The target was the arsenate reductase ArsC from Verrucomicrobiaceae, a member of an enzyme family that reduces arsenate to arsenite. The site considered here comprised a long loop leading into a strand, a neighboring helix and a second loop.

Target sequence: MEARTLKVLFVCVRNAARSQMAEAWLNHLQPDLAQAKSAGFEPGILDPNTVQVMKEVGIDISNSPTKGVLDLFSRGERFDRVIGVSDQSADERCPFFPGLTERLFWSFPNPAHFEGTEEEKLDQTRALRDDIKAHIEKWAAEEKKRQAAVATHAQTQAQAEAKTQEAEAKA

The starting design was an 82-residue minibinder with two helices: SKKEKIKKILKKKYKAAFKEAYEDDKENFKARKKYKKDKADEKTSKEKIKKEKKIAEKKDKEEFKLFKELHKIFKEMKKVNQ

The two are predicted to dock like this:
């Protein structure tokens, strides 16, 4: 059965940390299921702590550009899923993209607001990295189940149609 | 300065356009969800499905228009910041 690779867009405001982590994790963990991009409405500067903590798990995003949602839109890019990864409790929402797409919202704290020593900020950034990973693993498992269920339903319908056509030809 | 006044005007315009697009997207999402649900329900009349499709298509066109306007404002802001 032909695999359907989903186009996924992760969105936060600056595209500096959370959406970059999510893009990197999904592409690393589930390359057959999805191709991910990330963007922001006000693209900023890639967060050095984010680069460091992703490198600790073997993923190098040091050269990843920050991208504009509106620039992707102007180029005619389309996505099957748009997932907002901003902090919804802080009213930081801007997770949308026009077209026929499924929209999801995952709330994560903004690392720009982490407090403490530099090591304490890195620990909070590590926790964020791992929380995003866990959300992606859960989402991917649910998406694979959904695709398997759709494939089973299509197979059952085709079998039922073949039996009906065979019966009609015999009568 | 003249440049600072223009930046402030464009920032305000951008925020207003973003808010309008965001609120329209919420309405568009509701219309598309209703259409998909009722289209899948065999008991829904063909007339109702056709009407809901038109509503969803109209809202999608409005969303694209709002995004185009937002993009135009964004480009103007980038130009002023150069």
């Amino acid at each position: 059965m032909e695999a359907r690779t989903l186009k996924v867009l992760f969105v936060c405001v600056r595209n500096a940390a959370r959406s970059q982590m999510a893009e990197a994790w999904l592409n690393h963990l589930q390359p057959d299921l999805a191709q991910a991009k990330s963007a922001g409405f006000e693209p900023g500067i890639l967060d050095p702590n984010t680069v460091q903590v992703m490198k600790e798990v073997g993923i190098d995003i040091s050269n990843s550009p920050t991208k504009g949602v509106l620039d992707l839109f102007s180029r005619g890019e389309r996505f099957d899923r748009v997932i907002g990864v901003s902090d919804q409790s802080a009213d930081e929402r801007c997770p949308f993209f026009p077209g026929l797409t499924e929209r999801l919202f995952w709330s994560f704290p903004n690392p720009a607001h982490f407090e403490g020593t530099e090591e304490e900020k890195l620990d909070q950034t590590r926790a964020l990295r791992d929380d995003i990973k866990a959300h992606i693993e859960k989402w991917a498992a649910e998406e694979k189940k959904r695709q398997a269920a759709v494939a089973t339903h299509a197979q059952t319908q085709a079998q039922a149609e073949a039996k009906t056509q065979e019966a009609e030809a015999k009568a | 300065s003249k440049k600072e006044k223009i930046k402030k005007i464009l920032k305000k315009k951008y925020k207003a356009a973003f808010k309008e697009a965001y609120e329209d997207d919420k309405e568009n999402f509701k219309a598309r969800k209703k259409y998909k649900k009722d289209k899948a329900d065999e008991k829904t009349s063909k007339e109702k499905i056709k009407k809901e499709k038109k509503i969803a298509e109209k809202k999608d066109k409005e969303e694209f228009k709002l995004f185009k306007e937002l993009h135009k404002i964004f480009k103007e802001m980038k130009k002023v910041n150069q």

All complexes were modelled, so the structures and binding outcomes alike were predictions rather than measurements.

## Trial 1: Tyr14→Leu + Tyr22→Trp

The sequence containing Tyr14→Leu + Tyr22→Trp was predicted to bind more loosely than the starting design, which remained the template, meaning the best design so far. Both mutations lay in the binder's first helix. Neither design could be placed reliably on the target, so contacts offered no explanation.

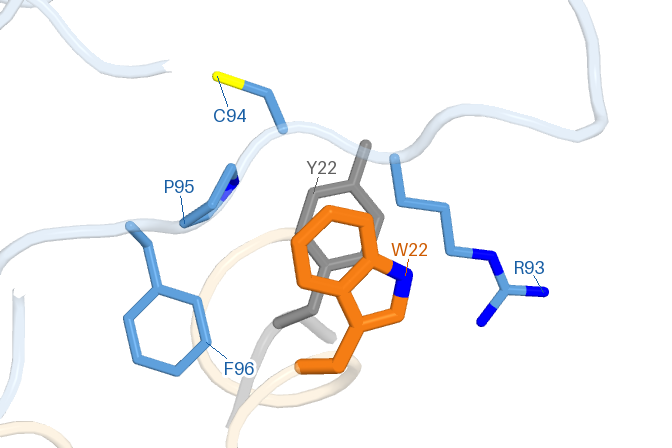
Tyr22→Trp, with the old side chain in gray, the new one in orange, and target Arg93, Cys94, Pro95 and Phe96 in blue. Each close-up shows one of several predicted models, with close polar atoms joined by dashes; the text follows the consensus of the predictions, so the two can differ.

## Trial 2: Phe67→Leu

For mutant Phe67→Leu, predicted binding diminished, and the template stood. An aromatic ring in the second helix gave way to a smaller aliphatic group, but the binder's position was uncertain both before and after.

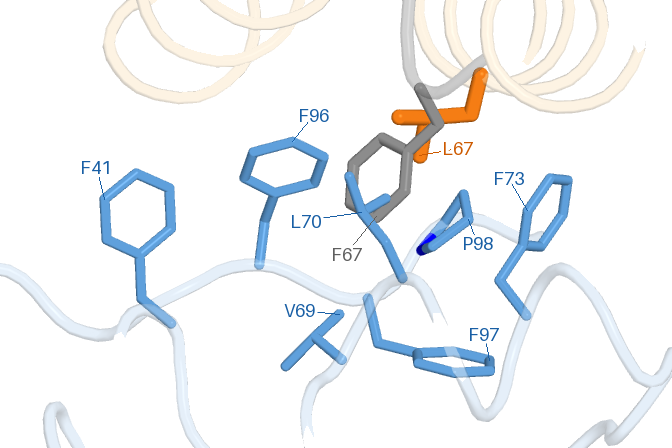
Phe67→Leu among target residues including Phe41, Leu70, Phe73 and Pro98.

## Trial 3: Lys19→Asp + Lys78→Arg

The Lys19→Asp + Lys78→Arg mutant was expected to bind about as well as the template and was not kept. Reversing a charge in the first helix and conserving one in the second left the binder still without a reliable placement.

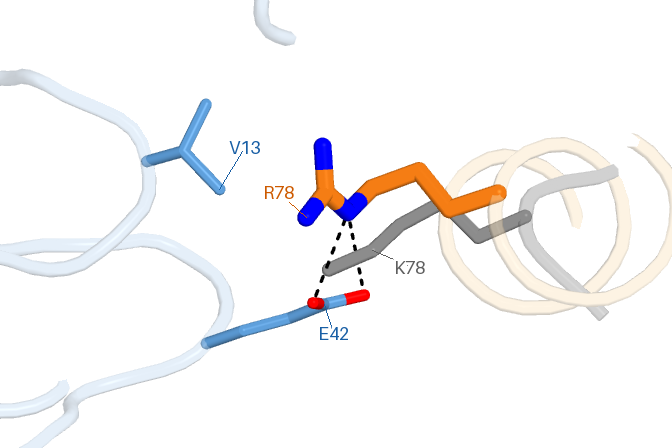
Lys78→Arg with target Val13 and Glu42.

## Trial 4: Lys36→Leu

Variant Lys36→Leu behaved as an improved binder in the model and became the template. The binder now took up a defined position, with Leu36 in its first helix grazing target Leu100, Thr101 and Glu102. A nonpolar side chain may have suited this stretch better than a charged one, although such light contact hardly explained the whole change.

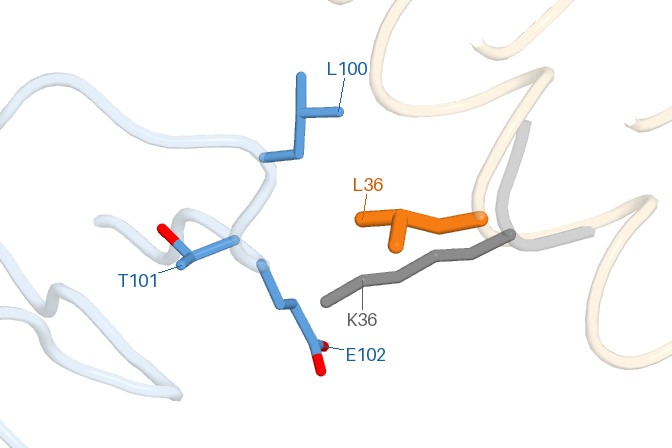
Lys36→Leu beside target Leu100, Thr101 and Glu102.

## Trial 5: Tyr14→Asn + Phe67→Met

In this model, Tyr14→Asn + Phe67→Met appeared to leave the binder far worse at binding, and the pair was dropped. In the template, Phe67 nestled among target Phe41, Val69, Leu70, Phe73, Phe96 and Pro98, while Tyr14 only brushed target Phe41, Glu42 and Leu70. The variant no longer docked reliably. Removing the ring from that hydrophobic cluster was a plausible cause, but the two effects could not be separated.

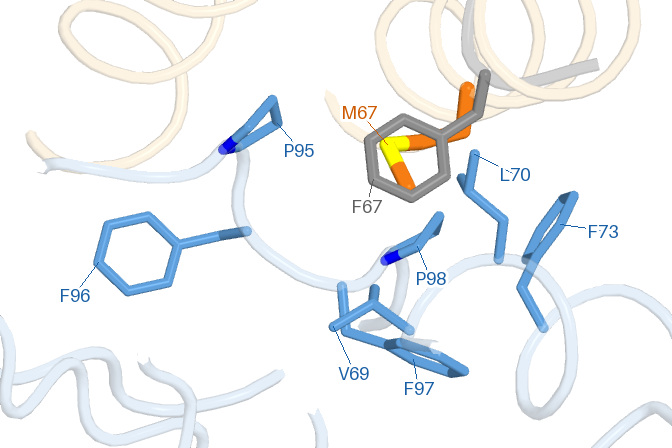
Phe67→Met with target residues including Val69, Leu70, Phe73 and Phe96.

## Trial 6: Tyr22→Asp

Had Tyr22→Asp been made, binding would probably have been compromised, according to the prediction, so the template stayed. Tyr22 had rested against target Arg93, Cys94 and Phe96, whereas aspartate made only a salt bridge to Arg93. The ion pair apparently did not repay the loss of broad aromatic packing.

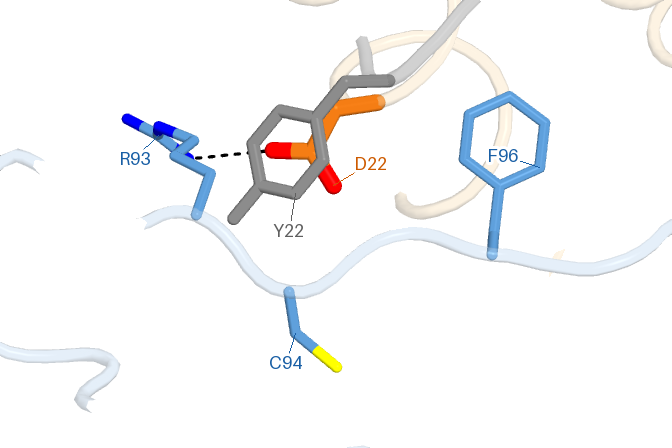
Tyr22→Asp near target Arg93, Cys94 and Phe96.

## Trial 7: Phe67→Leu

The sequence containing Phe67→Leu, this time alongside Leu36, was predicted to bind far more loosely and was rejected. The ring's contacts with the target's hydrophobic cluster gave way to an uncertain placement. Since leucine is also hydrophobic, this single mutation suggested that the cluster needed phenylalanine's size or flat shape, consistent with the methionine variant.

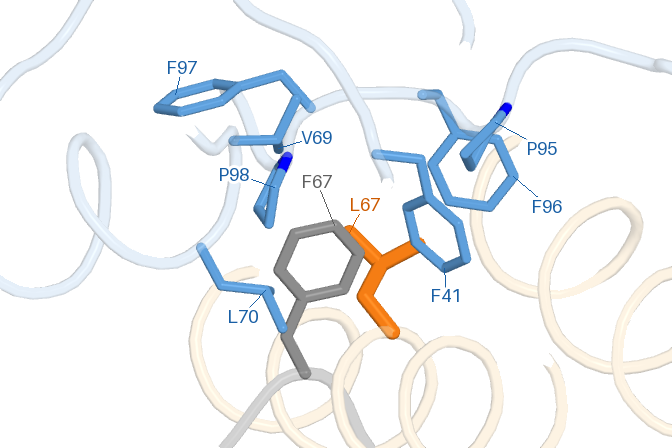
Phe67→Leu with target residues including Phe41, Val69, Leu70 and Phe96.

## Trial 8: Lys53→Ile + Phe64→Leu

For mutant Lys53→Ile + Phe64→Leu, computed binding diminished sharply, and neither mutation was retained. On the second helix, Lys53 had skimmed target Leu100 and Phe64 had leaned on target Phe73. The variant had no dependable placement. Leucine may have reached Phe73 less well, though either mutation could have been responsible.

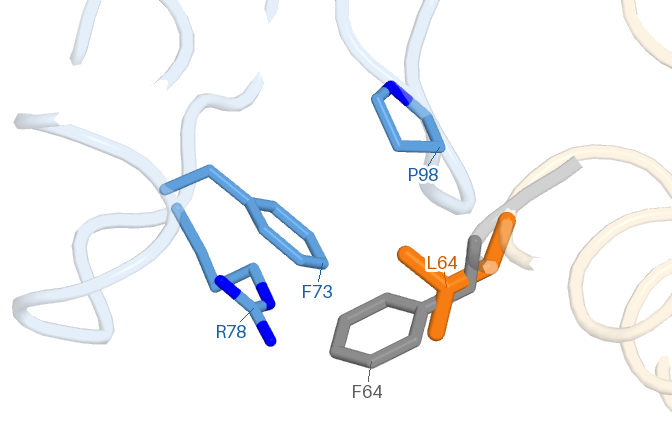
Phe64→Leu with target Phe73, Arg78 and Pro98.

## Trial 9: Phe64→Arg + His71→Tyr

The Phe64→Arg + His71→Tyr mutant was expected to bind far more avidly than the template and replaced it. Arg64 kept the contact with target Phe73 and added Pro98, so a long side chain could pack there without a ring. Tyr71, further along the second helix, lay against target Leu70 and Ser74 as histidine had, but also hydrogen-bonded to Ser74.

Elsewhere, binder Tyr14 gained packing with target Leu70, and binder Phe18 with target Cys94 and Pro95, while binder Ala21 and Phe67 lost theirs with target Phe96. The longer side chains may have seated the binder better, but neither could be credited alone.

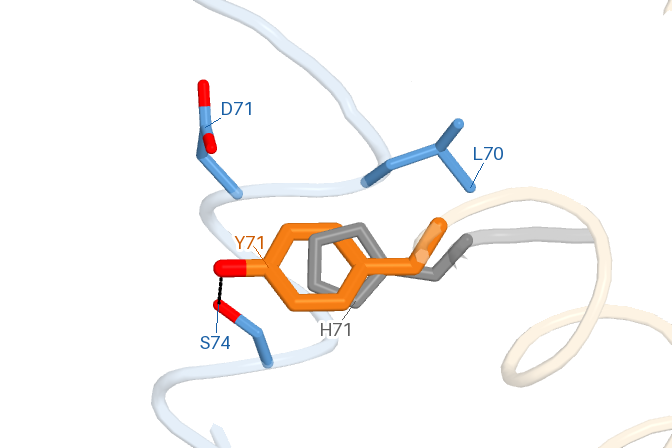
His71→Tyr beside target Leu70, Asp71 and Ser74.

## Trial 10: Leu36→Ala + Glu63→Asp

Variant Leu36→Ala + Glu63→Asp behaved as a severely compromised binder in the model and was discarded. Leu36 had packed against target Thr101 and Glu102, and Glu63, in the second helix, against target Pro98. Neither shorter replacement held a lasting contact. Binder Asp25 also lost its hydrogen bond to the backbone of target Phe96, and binder Arg64 its packing with target Phe73. As both mutations preserved charge, lost reach was a likely cause.

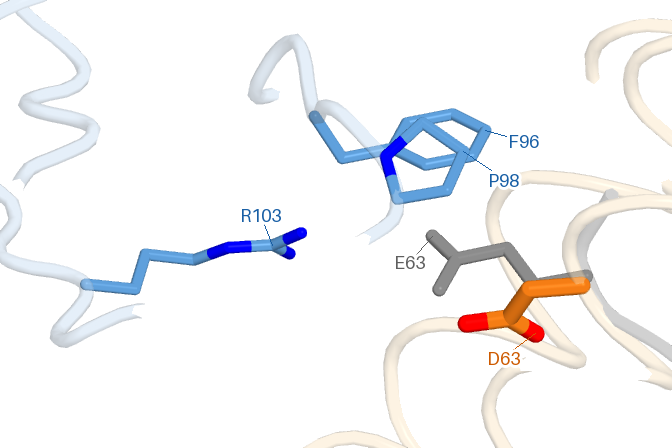
Glu63→Asp with target Phe96, Pro98 and Arg103.

## Trial 11: Tyr14→Leu + Tyr22→Gln

In this model, Tyr14→Leu + Tyr22→Gln appeared to make binding much worse, leaving the template unchanged. Tyr14 had hydrogen-bonded to the backbone of target Phe41 and touched target Leu70; leucine merely packed against Phe41. Tyr22 had hydrogen-bonded to target Gln88 and covered Arg93, Cys94 and Pro95; glutamine met only Phe96. The backbone hydrogen bond from binder Asp25 disappeared again. Tyrosine's combination of ring and hydroxyl probably mattered at one or both positions.

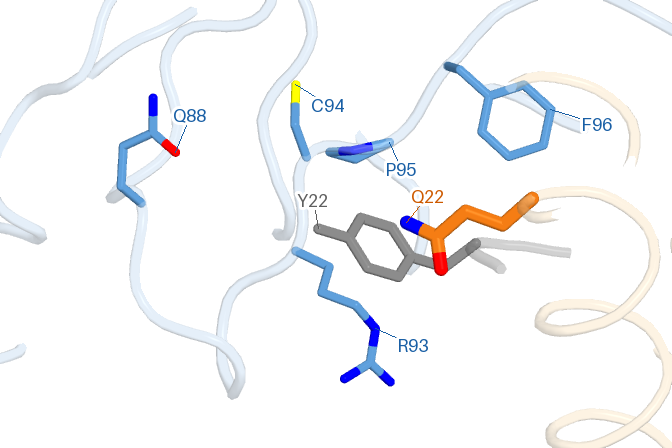
Tyr22→Gln with target Gln88 and Arg93 through Phe96.

## Trial 12: Arg32→Ile

Had Arg32→Ile been made, binding would probably have improved, and on that prediction the variant became the template. Arg32, in the first helix, had contacted target Leu100 and Arg103, bringing two positive charges together. Isoleucine kept only the Leu100 contact, presumably relieving repulsion while preserving nonpolar packing.

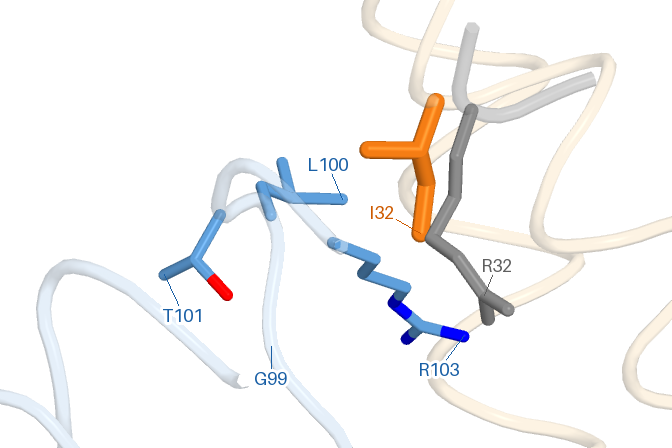
Arg32→Ile near target Gly99, Leu100, Thr101 and Arg103.

## Trial 13: Asp25→Asn + Phe29→Leu

The sequence containing Asp25→Asn + Phe29→Leu was predicted to bind more tightly, and both first-helix mutations were carried forward. Asn25 gave up a salt bridge to target Arg103 but retained the packing with Pro95 and Phe96 and the hydrogen bond to the Phe96 backbone. Leu29 touched target Arg103, as phenylalanine had, and added Phe96. Target Leu100 now met binder Tyr35 and Leu36 instead of Ile32. Better packing may have outweighed the lost ion pair, though neither mutation was tested alone.

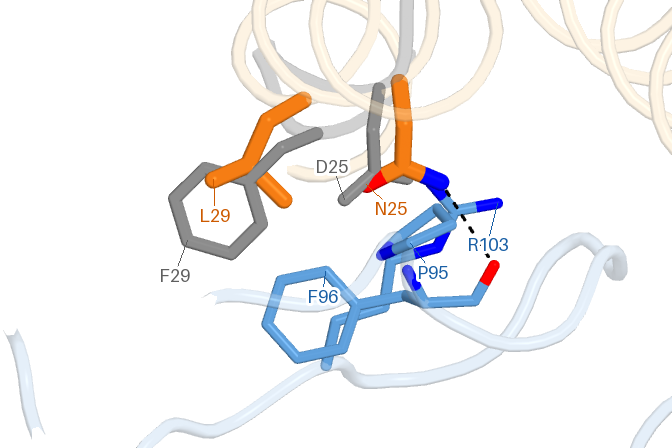
Asp25→Asn + Phe29→Leu with target Pro95, Phe96 and Arg103.

## Trial 14: Lys48→Gln

For mutant Lys48→Gln, predicted binding was essentially preserved, and the template was retained. Neither side chain at this second-helix position engaged the target consistently, which probably explained the indifference.

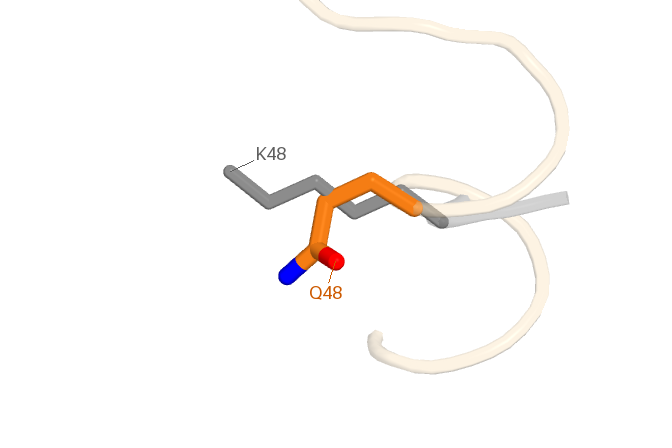
Lys48→Gln, with no target residue near enough to be drawn.

## Trial 15: Leu70→Glu

The binder's Leu70→Glu mutant was expected to bind far less avidly than the template and was set aside. This second-helix leucine had packed against the target's own Leu70, whereas glutamate only grazed target Pro95. The binder shifted: its Tyr14 lost the hydrogen bond to target Phe41, its Phe18 lost packing with Phe41, and its Tyr22 left target Cys94. The cost of burying a charge against a hydrophobic surface plausibly drove the movement.

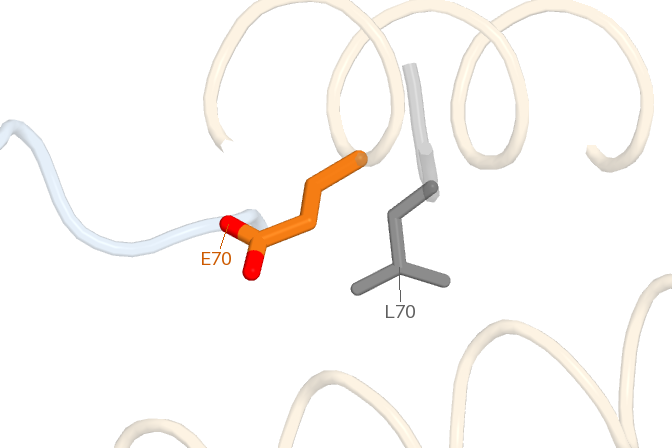
Binder Leu70→Glu, with no target residue near enough to be drawn.

## Trial 16: Ala56→Gly + Glu57→His

Variant Ala56→Gly + Glu57→His behaved as a much poorer binder in the model and was not adopted. Both original residues had only brushed target Leu100, yet the variant could not be placed reliably. Those contacts did not explain so large a loss, though glycine may have destabilized the second helix.

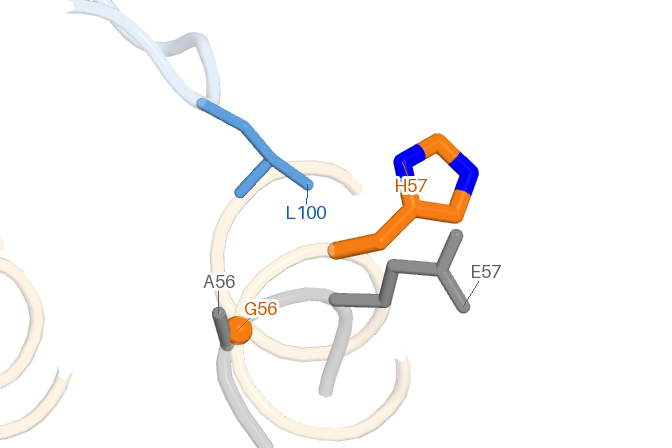
Ala56→Gly + Glu57→His near target Leu100.

## What the target asked of a binder

The best design came from trial 13 and carried Asp25→Asn + Phe29→Leu + Arg32→Ile + Lys36→Leu + Phe64→Arg + His71→Tyr. It was predicted to bind far better than the start, through a confidently modelled interface.

Final sequence: SKKEKIKKILKKKYKAAFKEAYEDNKENLKAIKKYLKDKADEKTSKEKIKKEKKIAEKKDKEERKLFKELYKIFKEMKKVNQ

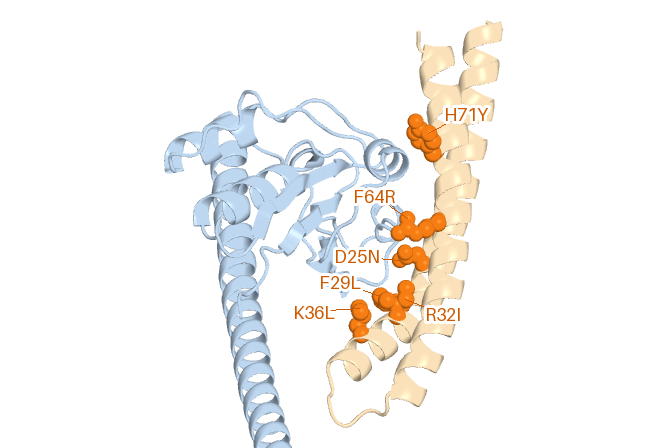
The final complex, with the target in pale blue, the binder in pale orange, and side chains that differ from the start as orange spheres.

The predictions favored a large hydrophobic face on the binder's second helix. Phe67 sat among target Phe41, Leu70, Phe73, Pro95, Phe97 and Pro98, while binder Leu70, Tyr71 and Phe74 gathered around target Leu70. At the margins, they favored side chains with reach, although these were tested only in paired mutations: Tyr71 toward target Ser74, Arg64 across target Phe73 and Pro98, and Glu63 against Pro98, with a salt bridge to target Arg103.

On the first helix, the favored design spread aromatic Tyr14, Phe18 and Tyr22 across target Phe41 and Arg93 through Pro95. It offered the target's Phe96 backbone a hydrogen-bonding partner at position 25, and placed aliphatic residues at 29, 32 and 36 along the target's loop and strand.

The predictions disfavored shrinking binder Phe67, putting an acid in place of binder Tyr22 or Leu70, shortening positions 36 and 63 together, and keeping a positive charge at 32 beside target Arg103. Overall, they favored well-fitted packing and backbone hydrogen bonds over a salt bridge gained at packing's expense.